Side-chain changes in a minibinder against an Lrp/AsnC family regulator

Target, an Lrp/AsnC family transcriptional regulator from Hyphomicrobiales: MDKPRTEPLDDLDRRILAVMQQDNRLSFAELAERVASSAASCVRRVKRLRDAGVIVADIAIVDPKLVGKSLTAVINIELEAERRDLVDAFKRQMRDAPEVTQCYMVTGDADFVVVVTVEDITAFEAFTQKWLYANPNLRKFRSMIMLDRVKFEPRVAI

Starting binder, 65 residues: MRPVPVGEYRRKDSENARIRFVADLARAFYANGRLEREDLEEVLEAAETLPAAELAKLLDKKVRL

The site on the target comprised a helical stretch from Ile121 to Tyr133, a strand from Arg139 to Ile145, and nearby loops. All structures and binding effects here are model predictions, and experiments might show otherwise. Each round altered the working design, the best binder up to that point. Residues belong to the binder unless assigned to the target.

In round 1, changing Asp13 to Leu and Ala53 to Ile was predicted to disfavor complex formation relative to the starting binder. Loop position 13 had no lasting contact in either form, while Ile53 rested against target Glu125, which alanine had only grazed. The binder shifted, parting Phe21 from target Phe141 and Val63 from target Ile121, and these hydrophobic losses may have outweighed the new contacts.

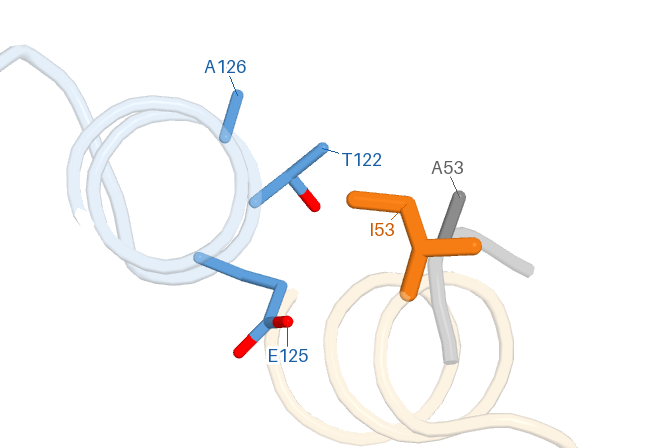
Ala53 to Ile beside target Thr122, Glu125 and Ala126, with the old side chain gray, the new one orange and target residues blue. In every panel, a dashed line is a polar contact in that particular model; only those that persist from model to model count as bonds in the text.

In round 2, the prediction for Arg10 to Met with Asp13 to Ile fell below the working design. Arg10 had brushed target Tyr133, Arg139 and Lys140, whereas neither new residue engaged the target. Such faint contacts hardly explained the decline.

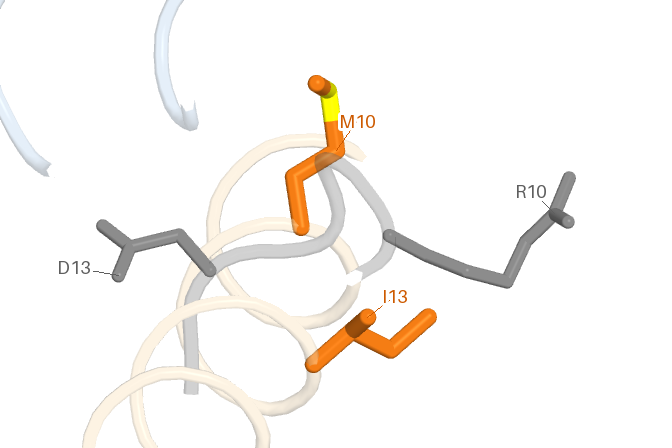
Arg10 to Met and Asp13 to Ile, with no target residue close enough to draw.

In round 3, Val6 to Gln, Arg18 to Trp and Leu65 to Glu conferred diminished predicted binding. The variant could not be placed reliably. Previously, Val6 had bonded backbone to backbone with target Ser143, Arg18 had hydrogen-bonded to target Gln129, and Leu65 had lain against target Ser70, Leu71 and Asp120. Glutamate might be repelled by that aspartate.

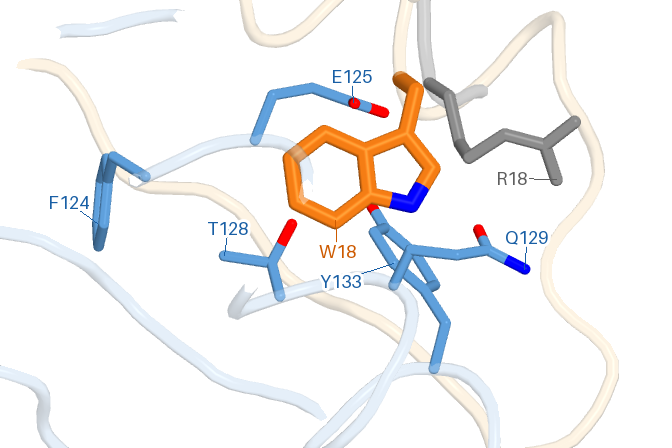
Arg18 to Trp, overlaid on the earlier pose near target Thr128, Gln129 and Tyr133.

Round 4 evaluated Phe21 to Met and Ala31 to Glu, which helped modelled binding. In the first helix, Met21 kept the ring's contacts with target Thr128 and Phe141 and exchanged target Phe124 for Glu125. Position 31 stayed clear of the target. Flexible methionine may fit this largely hydrophobic patch better, although it was not tested alone. Both changes were carried forward.

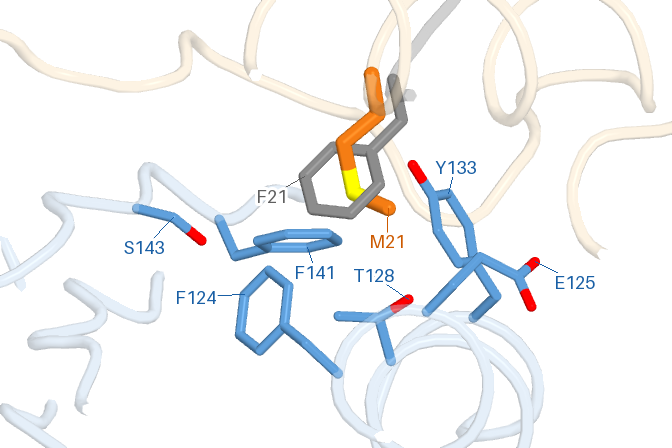
Phe21 to Met among target Phe124, Glu125, Thr128 and Phe141.

Round 5 examined Tyr9 to Asp, Arg18 to Pro and Glu31 to Ala, and the prediction was enhanced binding. Asp9 lost tyrosine's contacts with target Tyr133 and Phe141, including a backbone hydrogen bond to the latter, and Glu8 lost its salt bridge to target Lys140. Pro18, like arginine, lay against target Tyr133, which gained a hydrogen bond from the Ala17 backbone. Proline may suit this early part of the helix, but the contacts did not clearly explain the gain. All three changes entered the working design.

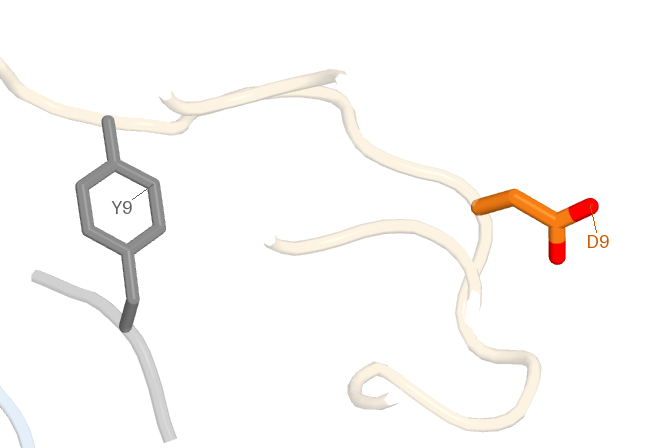
Tyr9 to Asp, with no target residue close enough to draw.

In round 6, Arg2 to Glu and Val22 to Leu seemed to disfavor the modelled complex. Position 2 remained off the interface, and Leu22 only skimmed target Ile121 and Glu125, the latter already within valine's reach. The cause was not evident.

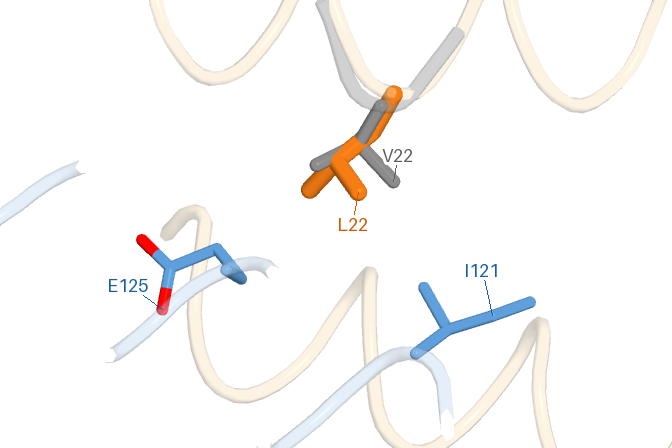
Val22 to Leu near target Ile121 and Glu125.

In round 7, computation placed Pro3 to Asp, Arg34 to Ile and Ala56 to Val far below the working design. No dependable binding arrangement emerged. Pro3 had been free of the target, but Arg34 had hydrogen-bonded to the backbone of target Leu147, which an isoleucine side chain cannot do. Ala56 had sat against target Ile121 and Glu125, where branched valine may lack room.

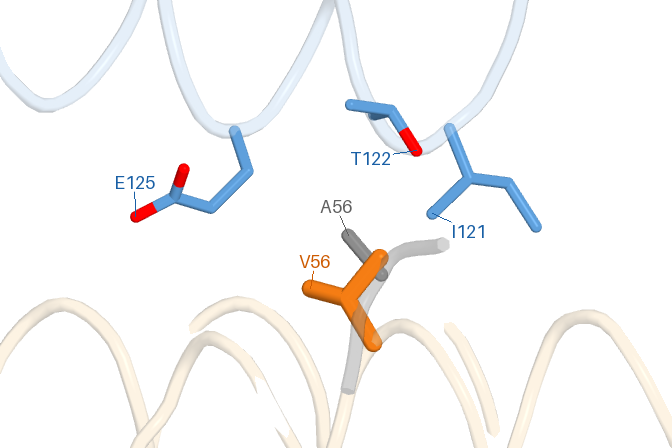
Ala56 to Val beside target Ile121, Thr122 and Glu125.

In round 8, Phe29 to Val, Asp60 to Ser and Leu65 to Gln conferred greatly diminished predicted binding, and the binder's position became uncertain. Phe29 had covered target Ile121 and Ile145, and Leu65 had met target Leu71. Asp60 had hydrogen-bonded to the backbone of target Ile121 and Thr122 and to the threonine side chain, as a carboxylate does when capping a helix. Both capping and hydrophobic burial plausibly suffered.

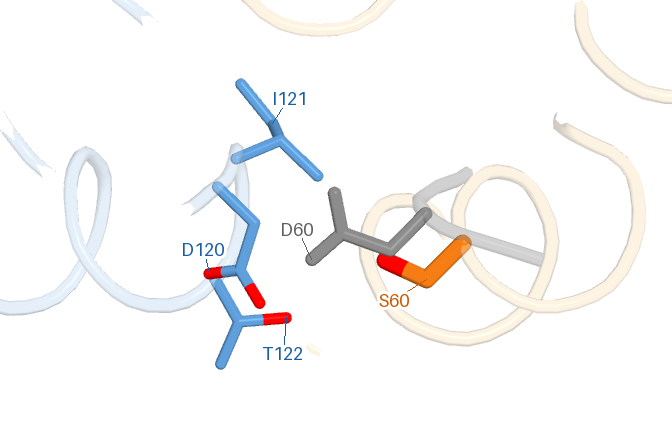
Asp60 to Ser beside target Asp120, Ile121 and Thr122.

Round 9 evaluated Ala17 to Trp and Asp60 to Met, which badly hurt computed binding and left no trustworthy pose. Methionine could not reproduce the aspartate's hydrogen bonds, and tryptophan may have crowded target Tyr133, against which Ala17 had nestled.

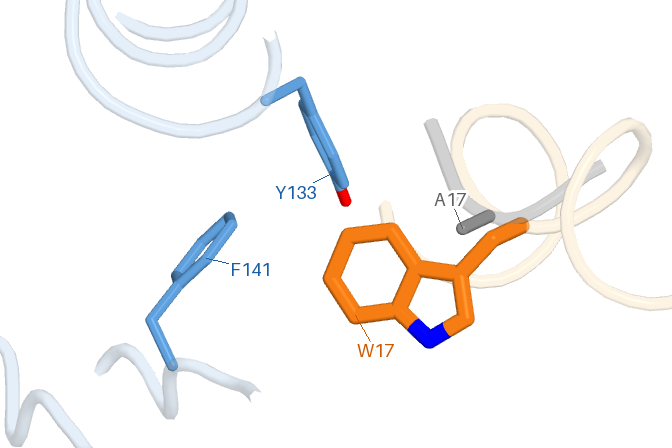
Ala17 to Trp, overlaid on the earlier pose near target Tyr133 and Phe141.

Round 10 examined Ala56 to Met and Lys57 to Tyr, and the prediction was sharply reduced binding. These third-helix residues had adjoined target Ile121, Thr122 and Glu125. Bulkier replacements might force the helices apart, although the modelled complex was too uncertain to show this.

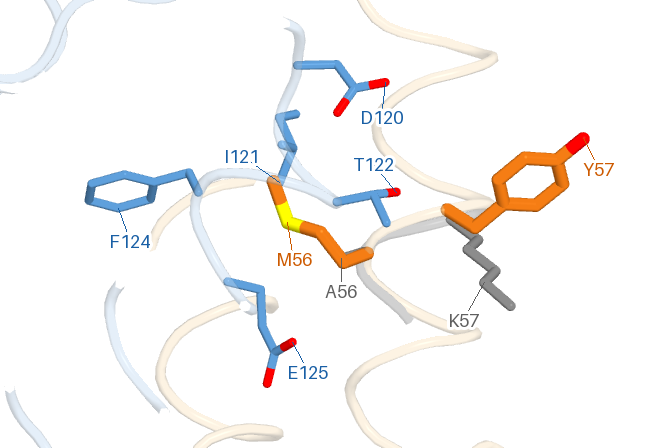
Ala56 to Met and Lys57 to Tyr, overlaid on the earlier pose near target Ile121, Thr122 and Glu125.

In round 11, Phe29 to Ser and Ala53 to Leu were predicted to strongly disfavor complex formation, again without a reliable pose. Small, polar serine would probably leave target Ile121 and Ile145 uncovered, while leucine added bulk where Ala53 had just reached target Glu125.

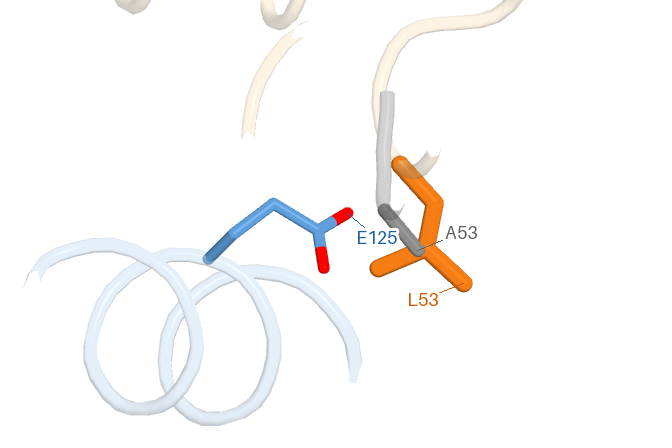
Ala53 to Leu, overlaid on the earlier pose near target Glu125.

In round 12, the prediction put Met1 to Gly, Arg2 to Glu and Ile19 to Val about level with the working design. None of these positions held a persistent target contact before or after, and the changes were not retained.

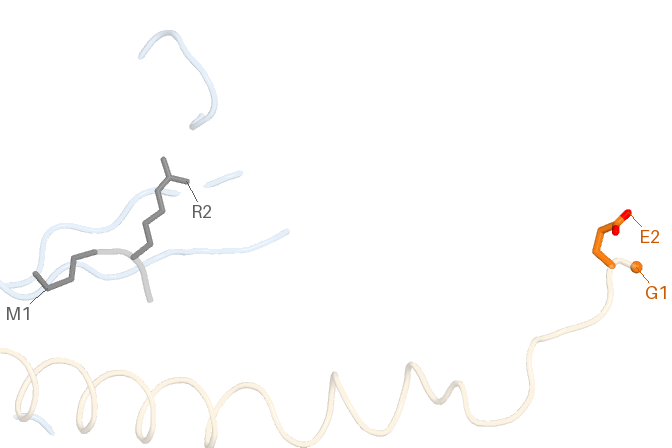
Met1 to Gly and Arg2 to Glu, with no target residue close enough to draw.

In round 13, Arg2 to Trp and Ala52 to Arg conferred weaker predicted binding. Position 2 still did not engage the target. Arg52 kept alanine's contact with target Glu125 and added a salt bridge, but the Ala17 backbone lost its hydrogen bond to target Tyr133. Surface salt bridges often contribute little, and this one may not have offset costs elsewhere.

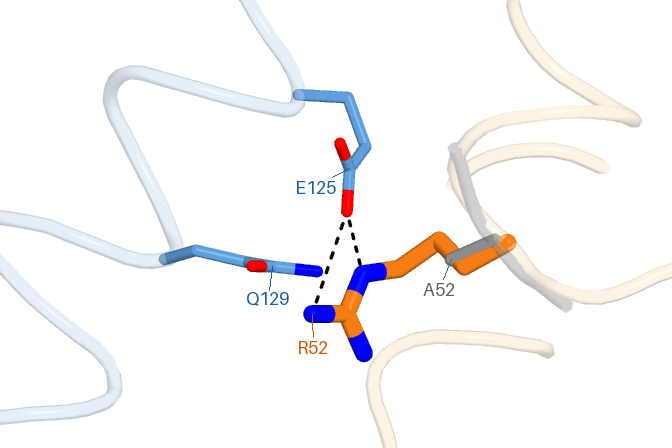
Ala52 to Arg beside target Glu125 and Gln129.

Round 14 evaluated Arg2 to Lys, Pro51 to Ser and Leu58 to Ile, which neither helped nor hurt modelled binding appreciably. All three positions lay outside the interface. The binder shifted, bringing Asn16 to target Tyr133 and Lys140 without apparent benefit, and the working design stood.

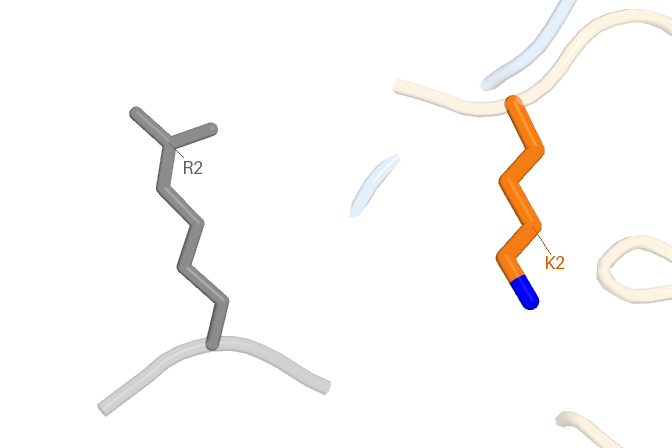
Arg2 to Lys, with no target residue close enough to draw.

Round 15 examined Ala17 to Phe, Met21 to Tyr and Asn32 to Trp, and the prediction was much weaker binding. Positions 17 and 32 still met target Tyr133 and Leu147, respectively, but the backbone hydrogen bond from position 17 disappeared. Tyr21 gained a hydrogen bond to target Ser143 while losing target Glu125 and Thr128, and Arg34 approached the like-charged target Lys65. The larger rings may have disturbed the seating of the first helix.

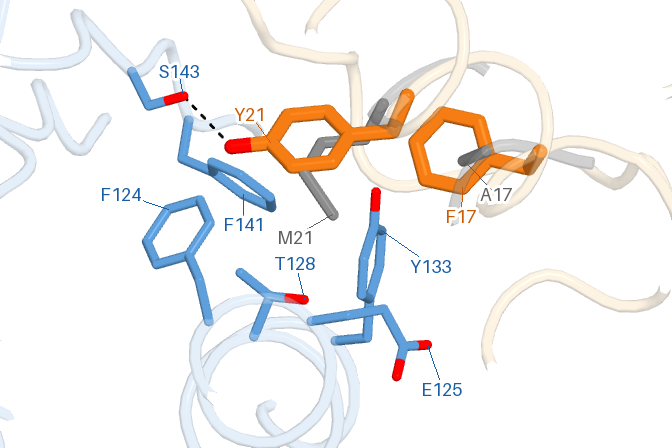
Met21 to Tyr and Ala17 to Phe among target Phe124, Tyr133, Phe141 and Ser143.

In round 16, Asp9 to Tyr and Ile19 to Val were predicted to strongly favor complex formation relative to the working design. Tyr9 regained its backbone hydrogen bond and packing with target Phe141, and Glu8 recovered its salt bridge to target Lys140, although some contacts elsewhere lapsed, including the Ala17 hydrogen bond. Position 19 remained off the interface, and valine there had been part of a neutral variant in round 12, so tyrosine was the likelier cause, perhaps because it suits a strand better than aspartate. By inference, round 5 had improved despite Asp9. Both changes were kept.

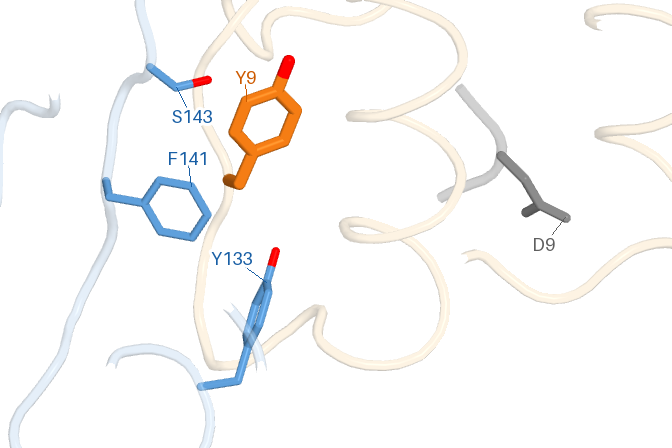
Asp9 to Tyr beside target Tyr133, Phe141 and Ser143.

The round 16 variant was the best overall, with a confidently modelled interface and far better predicted binding than the start. Its net changes were Arg18 to Pro, Ile19 to Val and Phe21 to Met.

Final binder: MRPVPVGEYRRKDSENAPVRMVADLARAFYANGRLEREDLEEVLEAAETLPAAELAKLLDKKVRL

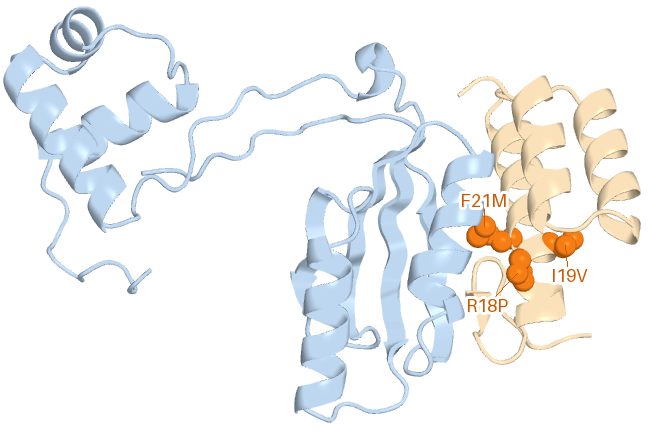
The final complex, with the target pale blue, the binder pale orange and side chains differing from the start as orange spheres.

Because changes were always combined, preferences at single positions remained inferences. The predictions favored a binder strand paired with the target's, with aromatic Tyr9 against target Phe141, acidic Glu8 facing target Lys140 and Arg142, and Arg11 hydrogen-bonding to the target backbone. In the first helix they favored compact Ala17 and Pro18 against target Tyr133, followed by flexible Met21 and hydrophobic Leu25 and Phe29 across target Ile121, Phe124, Phe141 and Ile145. Toward the C-terminus they favored small Ala56, the Asp60 carboxylate at the start of the target helix, and nonpolar Leu65 beside target Leu71. They disfavored variants with added bulk at positions 17, 52, 53 or 56, a smaller residue at 29, aspartate in place of Tyr9, or any tested replacement of Asp60.